Engineer: How does a small protein grip a site where greasy side chains, charges of both signs and exposed backbone lie close together? The target is a DNA-binding protein from Desulfuromonadia, possibly a single domain of it, and the design is a 75-residue minibinder.

Target: MISMIEESLLSCWPLEGSAQGVGNASLLDQRLTAFFSSRQCPGVAIRAAMNWAVEQTRSKNPIISGFHSPLEQSVLEVLLTAGTPCVIVIARRLEQAPLPPARLLAVQKRTAAIVSMDDTTRRLTAESAVRRNDWVAEHAARIVVAHASLGGGLQRQISIWQLRNIIVDYLA

Starting binder: EEFDEESSDGESVIILTDQGLKIKIEGKTFFARKVSPVAFLSYDLLDENGNVLAELDLSLPDEEIEEKIKEYLEQ

Predicted starting complex, target first:
């Protein structure tokens, strides 16, 4: 099977270790804002996140995220629609990443980059999701959170990031 | 987070999930989904068979959305 990267004639570039990227590599040099939200989130968080996303499209503030949870995906759609700079981090090999048309177009137009961690496991696990979120946080100047479920993994990760003096702002 | 157990959100009337919006009103559960992939806060309220019952505006507070759904169901 020809990978989506080969079909799209996209060139990959290396990162530390076995990590790779495609798209606009210079976005990784900017002051990125990370965005996170738990898989389930209440209506107040949805409203806060969507309003926040629109503001980012106006300011052209570059956003980094896994864009994996439902609300994170909804935020990405706002960013892509407006051509807002963003970095998408995935926990599987870049060659096996599905590239929906909107993501592919953003990569081709150089408004986005997709970064693949070298995760040799082919299945998404709690460990690989934690590593992906840590990678996102490590490459961000600040963190924005829409909702972190009480007792959930994101809440625990945020506590660790705050102990490392990373700025964390809650929208709701 | 994808593999974490859900903990405490049982008081929320409207919750976004992997399958869309889950809405609890008077002991009944309803589902809603975006009007389109690029809809920001516009959702279609669905019945058990996936038929559209009404359009919801998520820019409104949950209480107002709940009241609108109740008014629709009374018609």
């Amino acid at each position: 099977m020809i990978s989506m990267i080969e079909e799209s004639l996209l060139s990959c570039w290396p990162l530390e270790g076995s990590a790779q990227g495609v798209g606009n590599a210079s976005l990784l040099d900017q002051r990125l804002t990370a965005f996170f939200s738990s898989r389930q989130c209440p209506g107040v968080a949805i409203r806060a996140a969507m309003n926040w996303a629109v503001e980012q499209t106006r300011s052209k503030n570059p956003i980094i995220s896994g864009f994996h949870s439902p609300l994170e995906q909804s935020v990405l759609e706002v960013l892509l629609t407006a051509g807002t700079p963003c970095v998408i981090v995935i926990a599987r090999r870049l060659e096996q990443a599905p590239l929906p048309p909107a993501r592919l177009l953003a990569v081709q137009k150089r408004t986005a980059a997709i970064v693949s961690m070298d995760d040799t496991t082919r299945r998404l696990t709690a460990e690989s999701a934690v590593r992906r979120n840590d990678w996102v946080a490590e490459h961000a100047a600040r963190i924005v959170v829409a909702h972190a479920s009480l007792g959930g993994g994101l809440q625990r990760q945020i506590s660790i990031w705050q102990l490392r003096n990373i700025i964390v702002d809650y929208l709701a | 987070e994808e593999f974490d157990e859900e903990s405490s959100d049982g008081e929320s009337v409207i919750i976004l999930t992997d399958q869309g919006l889950k809405i609890k009103i008077e002991g009944k559960t309803f589902f809603a989904r975006k009007v389109s992939p690029v809809a920001f806060l516009s959702y279609d309220l669905l019945d058990e068979n996936g038929n559209v019952l009404a359009e919801l505006d998520l820019s409104l507070p949950d209480e107002e959305i709940e009241e609108k759904i109740k008014e629709y169901l009374e018609q």

Analyst: Nonpolar groups need cover, while charges and backbone need partners to replace the water they lose. Every structure and outcome here is a model's prediction, plausible but untested by experiment. Each step is compared with the incumbent, the best design so far.

Engineer: We begin with p.Glu1Trp/p.Phe3Val/p.Glu6Gln. Binder Glu1 sits near the like-charged target Glu72, while Phe3 rests on target Ala126 and Glu6 on Gln40.

Analyst: Predicted binding is weaker, and the model cannot place the variant reliably. Shrinking Phe3 may cost more than removing the repulsion gains, but the edits cannot be separated.

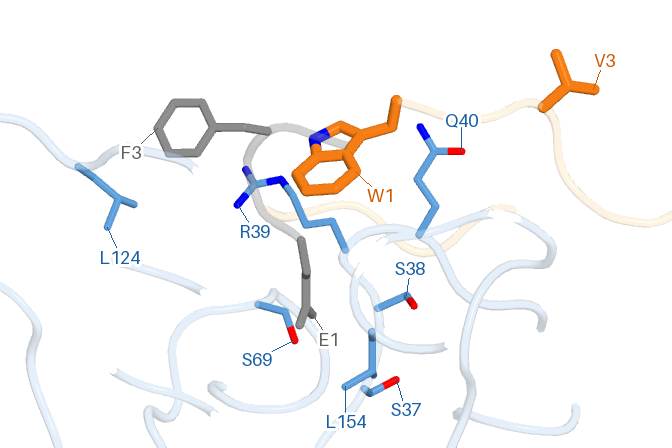
p.Glu1Trp/p.Phe3Val overlaid on the earlier pose near target Arg39, Gln40 and Leu124, with old side chains gray, new ones orange and target residues blue. In every panel, a dashed line is a polar contact in that particular model; the text counts only contacts that most of the models share.

Engineer: What about p.Asp9Ile/p.Asp18Ser/p.Lys34Phe? Binder Asp9 grazes target Gln40, Asp18 forms a salt bridge with Arg39, and Lys34, on the third strand, pairs with Glu77 and hydrogen-bonds to Ser74.

Analyst: That scores below the incumbent, with no dependable pose. Neither serine nor phenylalanine can keep a salt bridge, which is a likely cause.

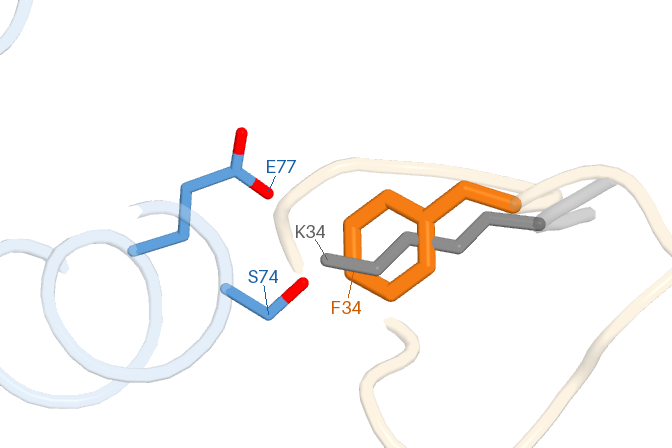
p.Lys34Phe overlaid on the earlier pose beside target Ser74 and Glu77.

Engineer: Next is p.Phe40Pro, in a binder loop lying against target Val78.

Analyst: A predicted gain, so it carries forward. The pose shifts: Pro40 packs against both Met50 and Val78, and binder Leu41 now rests on target Arg47. The compact, rigid ring probably lets the loop settle better on these helices.

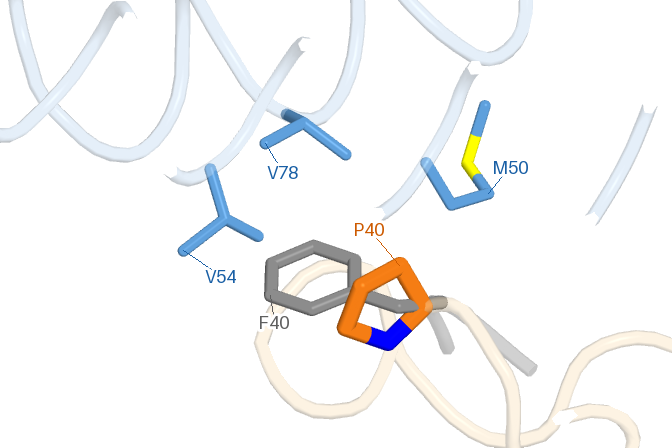
p.Phe40Pro with target Met50, Val54 and Val78.

Engineer: And p.Ile14Phe? This residue on the binder's first strand hydrogen-bonds to target Gly43, backbone to backbone.

Analyst: Predicted binding is much weaker, and no convincing complex emerges. An aromatic ring may be too bulky where the backbones must approach so closely.

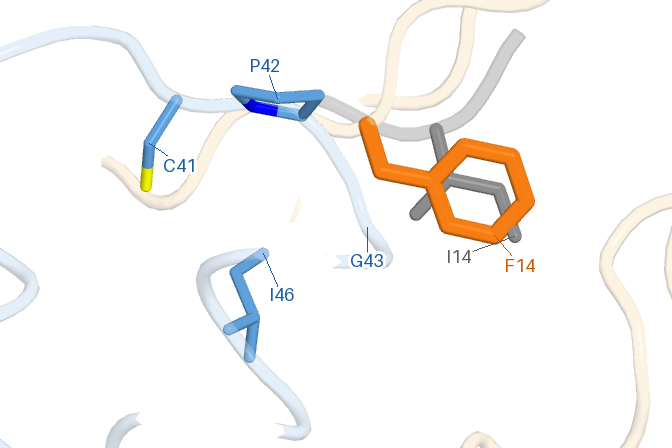
p.Ile14Phe near target Cys41, Pro42, Gly43 and Ile46.

Engineer: Take p.Glu2Asn/p.Leu16His/p.Thr17Ile. Binder Glu2 has no stable partner, and Thr17 skims target Arg39, Gln40 and Pro70. Leu16 bonds to the backbone of Cys41 and nestles among Cys41, Ile46, Pro70 and Leu71.

Analyst: The predicted loss is large, and the placement uncertain. Polar histidine in that greasy pocket is the main suspect, though the other edits may contribute.

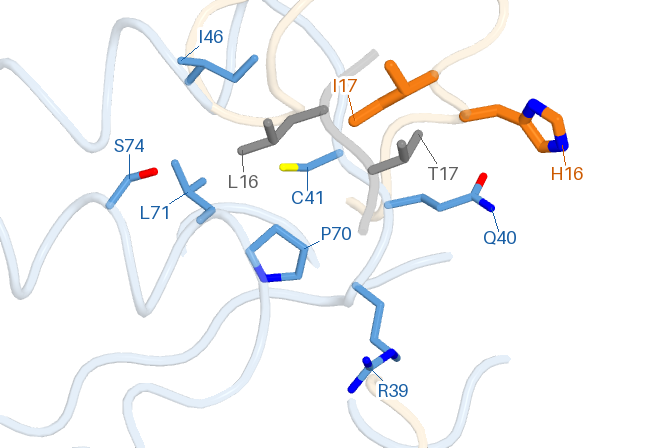
p.Leu16His/p.Thr17Ile overlaid on the earlier pose near target Cys41, Ile46, Pro70 and Leu71.

Engineer: How does p.Ile14Leu fare, at the binder residue bonded to target Gly43?

Analyst: It scores level with the incumbent, and Ile14 stays. The backbone bond survives, suggesting that this position accepts a medium aliphatic side chain more readily than an aromatic one.

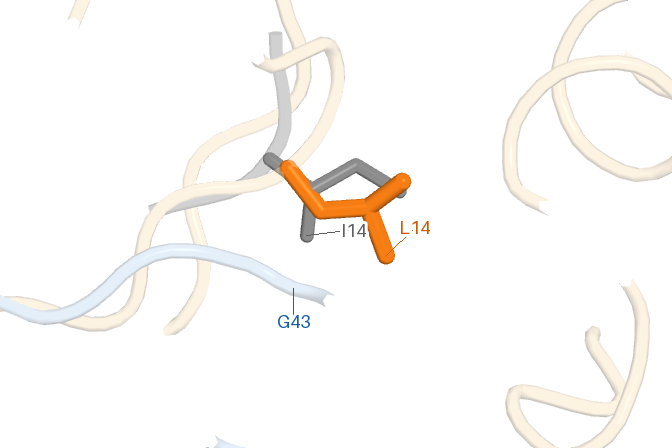
p.Ile14Leu beside target Gly43.

Engineer: Consider p.Leu16Phe/p.Asp18Asn/p.Tyr43Leu. Binder Leu16 occupies the greasy pocket, Asp18 pairs with target Arg39, and Tyr43, on the fourth strand, brushes Ile46.

Analyst: It falls far below the incumbent and lacks a trustworthy pose. Phenylalanine may overfill the pocket, and asparagine removes the charge facing Arg39. Either could be responsible.

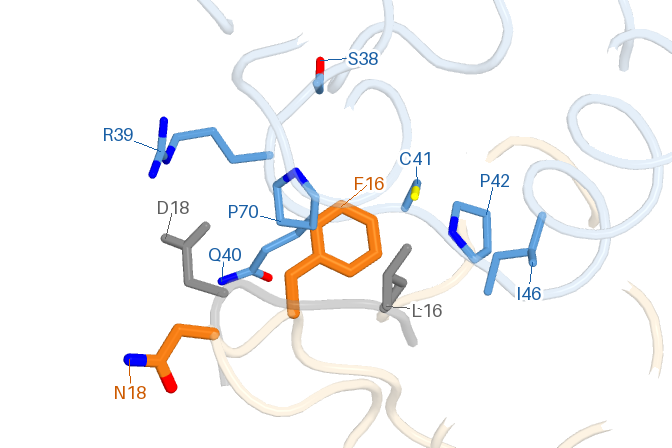
p.Leu16Phe/p.Asp18Asn overlaid on the earlier pose near target Arg39, Cys41, Ile46 and Pro70.

Engineer: Now p.Glu6Asp/p.Thr17Met/p.Pro61His. These binder loop residues make only light contact: Glu6 with target Leu150, Thr17 with Arg39, Gln40 and Pro70, and Pro61 with Arg47.

Analyst: Predicted binding is much weaker, with no settled placement. Such faint contacts do not explain it. Both variants replacing Thr17 with something larger and greasier fare badly, but neither isolates that edit.

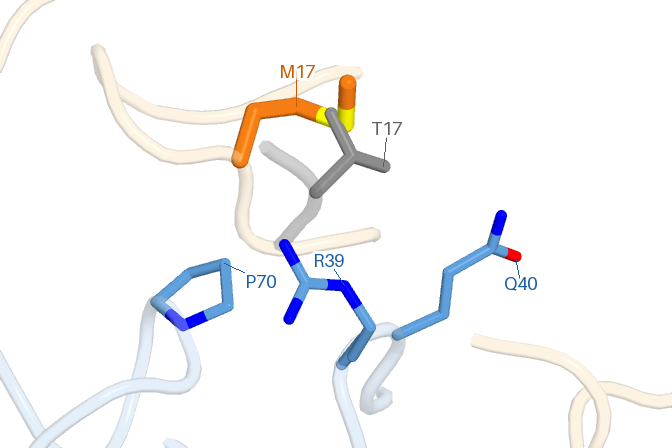
p.Thr17Met overlaid on the earlier pose near target Arg39, Gln40 and Pro70.

Engineer: What does p.Asp9Val do? In the incumbent, this binder loop residue has no lasting target contact.

Analyst: Predicted binding is stronger, and Val9 is kept. It lightly touches target Gln40, Cys41, Pro42 and His147. Valine is probably easier to draw out of water against this patch than an unpaired carboxylate.

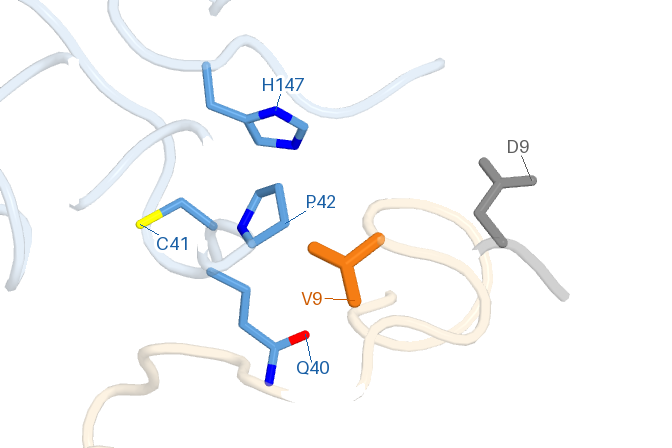
p.Asp9Val near target Gln40, Cys41, Pro42 and His147, with the old binder overlaid on the new pose.

Engineer: Then p.Ser12Glu/p.Asp44Asn/p.Pro61Asp. Binder Ser12 grazes target Pro42, Asp44 on the fourth strand has no steady partner, and Pro61 grazes Arg47.

Analyst: This scores above the incumbent and replaces it. Glu12 packs on Pro42, plausibly through its longer carbon chain. Asn44 stays clear of the target, and Asp61 only brushes Arg47, though their opposite charges may help. No single edit can take the credit.

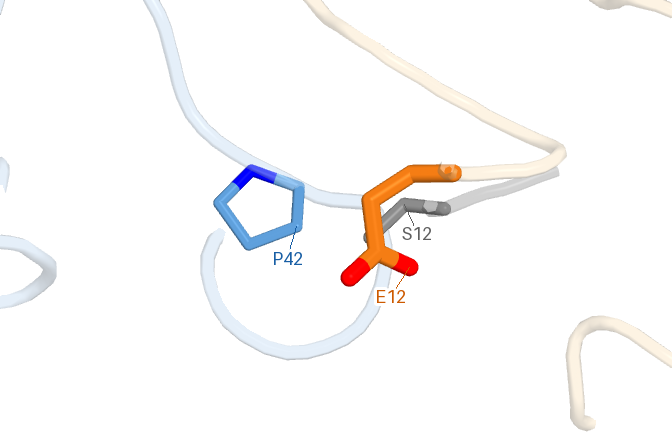
p.Ser12Glu beside target Pro42.

Engineer: And the charge reversal p.Glu6Lys? Binder Glu6 currently just reaches target Gln40.

Analyst: Predicted binding is essentially unchanged, so Glu6 remains. Lysine makes a glancing contact with target Leu150. Charge seems to matter little at this loosely engaged position.

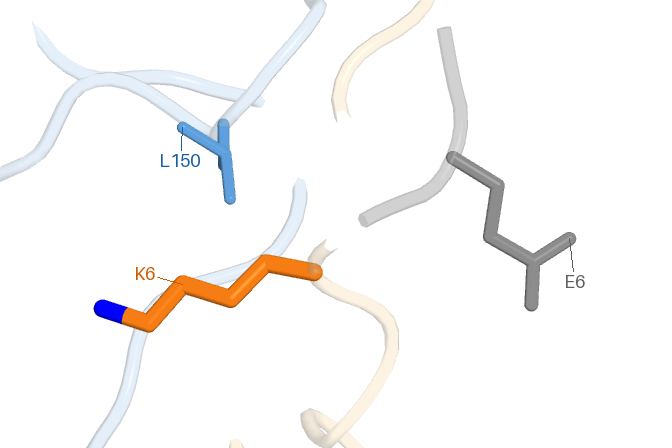
p.Glu6Lys near target Leu150, with the old binder overlaid on the new pose.

Engineer: Next comes p.Phe3Leu/p.Pro37Lys/p.Leu58Lys, all in binder loops. Phe3 lies on target Ala126, Pro37 lies on Glu77 and Thr81, and the backbone of Leu58 hydrogen-bonds to Arg47.

Analyst: A large predicted loss follows, without a reliable pose. Lys58 would bring positive charge near Arg47, while replacing Pro37 may loosen its loop and Leu3 offers less surface. Their shares are unknown.

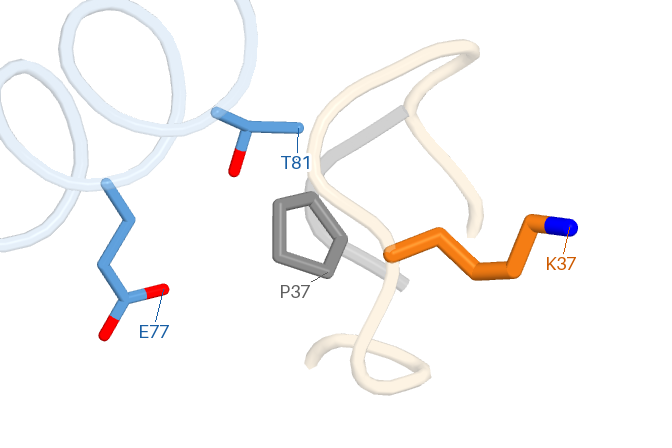
p.Pro37Lys overlaid on the earlier pose beside target Glu77 and Thr81.

Engineer: What of p.Glu2Asp/p.Lys34Leu/p.Asp62Val? Binder Glu2 has no regular contact, Lys34 forms a salt bridge with target Glu77, and Asp62, on the binder's helix, forms one with Arg47.

Analyst: It scores far below the incumbent, and the model finds no convincing arrangement. Swapping charged partners for hydrocarbon probably leaves Glu77 and Arg47 poorly compensated.

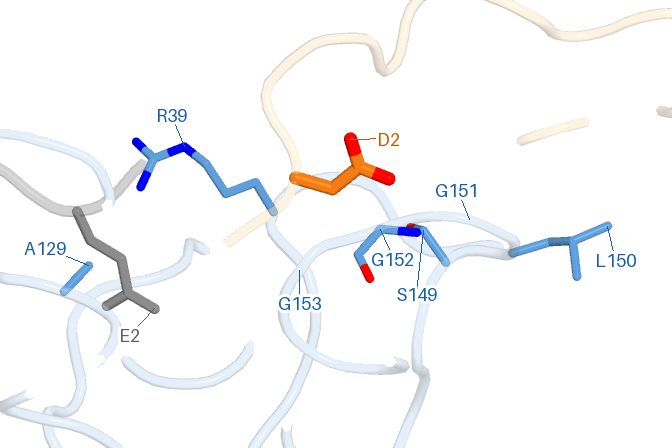
p.Glu2Asp overlaid on the earlier pose near target Arg39, Ala129 and Ser149 through Gly153.

Engineer: Take p.Ser7Pro/p.Phe30Tyr/p.Ile69Val. Binder Ser7, in a loop, skims target Gln40. Neither Phe30 on the third strand nor Ile69 on the helix steadily meets the target.

Analyst: The set gives a predicted gain and carries forward. Pro7 lies against target Gly151, while Tyr30 and Val69 remain off the interface. Binder Val9 now packs on Gln40, Asp18 on Pro70 and Leu41 on Ile46. Proline may stiffen the loop usefully, although the other edits could act through the fold.

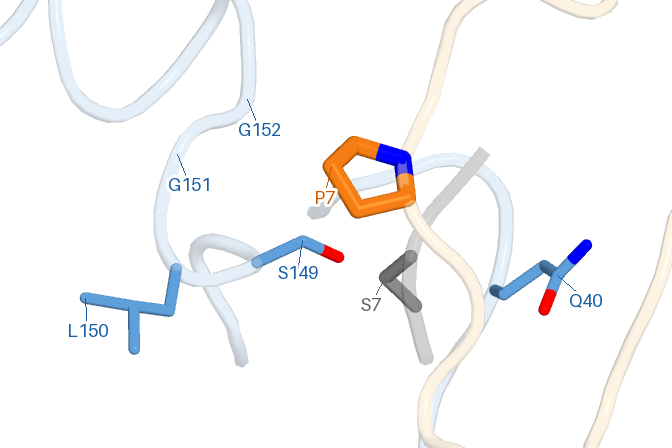
p.Ser7Pro near target Gln40 and Ser149 through Gly152.

Engineer: How about p.Phe3Tyr/p.Ile15Thr/p.Val52Pro? Binder Phe3 now rests on target Leu124 and Thr125, Ile15 on the first strand brushes Gln40 and Cys41, and Val52 is in a loop without steady contact.

Analyst: There is no clear predicted change, and the incumbent stands. Tyr3 hydrogen-bonds to target His68 and packs on it and Thr125. Thr15 keeps the light contacts, and Pro52 gains none. However, binder Asp18 loses its packing on Pro70, as does Leu41 on Ile46, which may offset the new bond.

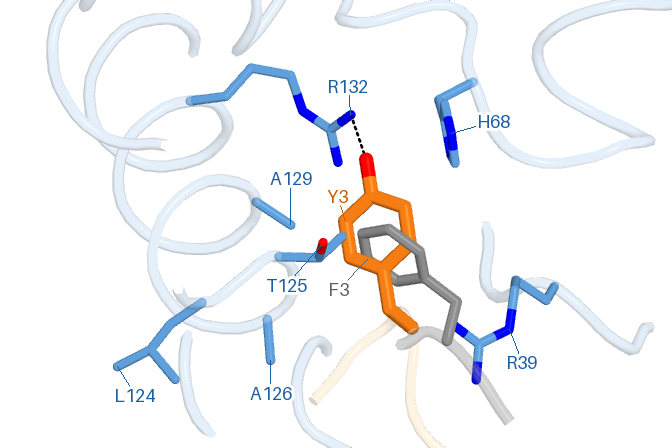
p.Phe3Tyr near target His68, Leu124, Thr125 and Ala126.

Engineer: And p.Lys68Ala? This lysine on the binder's helix makes no consistent contact with the target.

Analyst: Predicted binding is much weaker, and the pose becomes uncertain. The contacts offer no explanation. The lysine might support its glutamate-rich helix, but that is a guess.

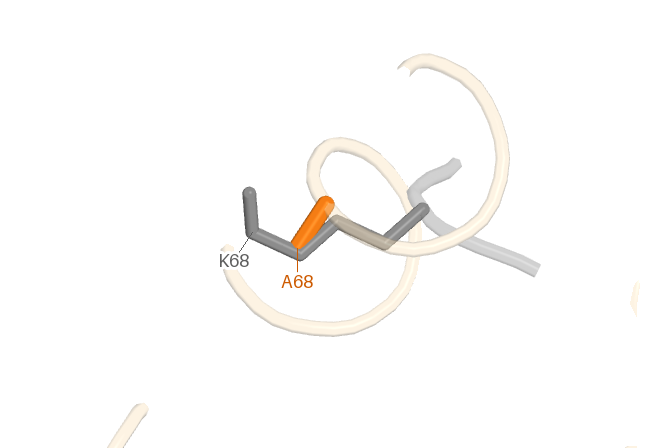
p.Lys68Ala, with no target residue close enough to draw.

Engineer: Which design is best overall?

Analyst: The one carrying p.Ser7Pro/p.Asp9Val/p.Ser12Glu/p.Phe30Tyr/p.Phe40Pro/p.Asp44Asn/p.Pro61Asp/p.Ile69Val. It scores far above the start, and its interface is predicted with confidence.

Final binder: EEFDEEPSVGEEVIILTDQGLKIKIEGKTYFARKVSPVAPLSYNLLDENGNVLAELDLSLDDEEIEEKVKEYLEQ

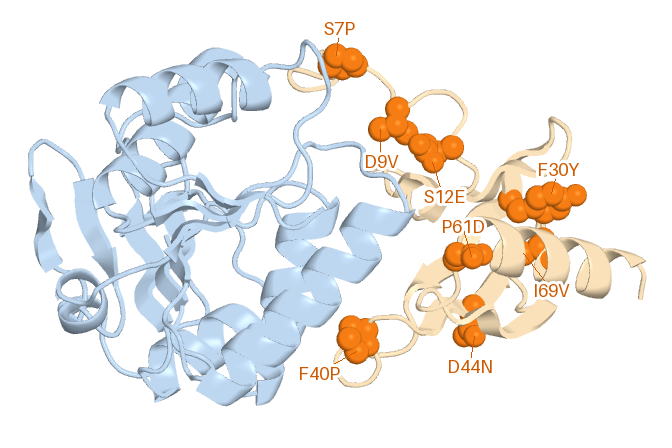
The whole final complex, with the target pale blue, the binder pale orange and side chains that differ from the start as orange spheres.

Engineer: So what does this target want from a binder?

Analyst: The predictions favor a strand that bonds to the backbone of target Cys41 and Gly43, with isoleucine or leucine at binder position 14 and Leu16 against target Ile46, Pro70 and Leu71. Beside it, binder Pro40 and Leu41 cover the helical patch around target Met50, and the backbones of binder Leu58 and Leu60 engage Arg47.

They also favor matched charges around that core: binder Asp18 with target Arg39, Lys34 with Glu77 and Asp62 with Arg47. The binder's opening loop does well with an aromatic at position 3 and valine at 9, while Pro7 and Glu12 add packing as parts of favorable sets.

The clearest things to avoid are phenylalanine at binder position 14 and alanine at 68. Removing the salt bridges, putting a polar or bulky ring at 16, enlarging Thr17 or placing lysine near target Arg47 also looks costly in the model, though that evidence comes only from combined edits.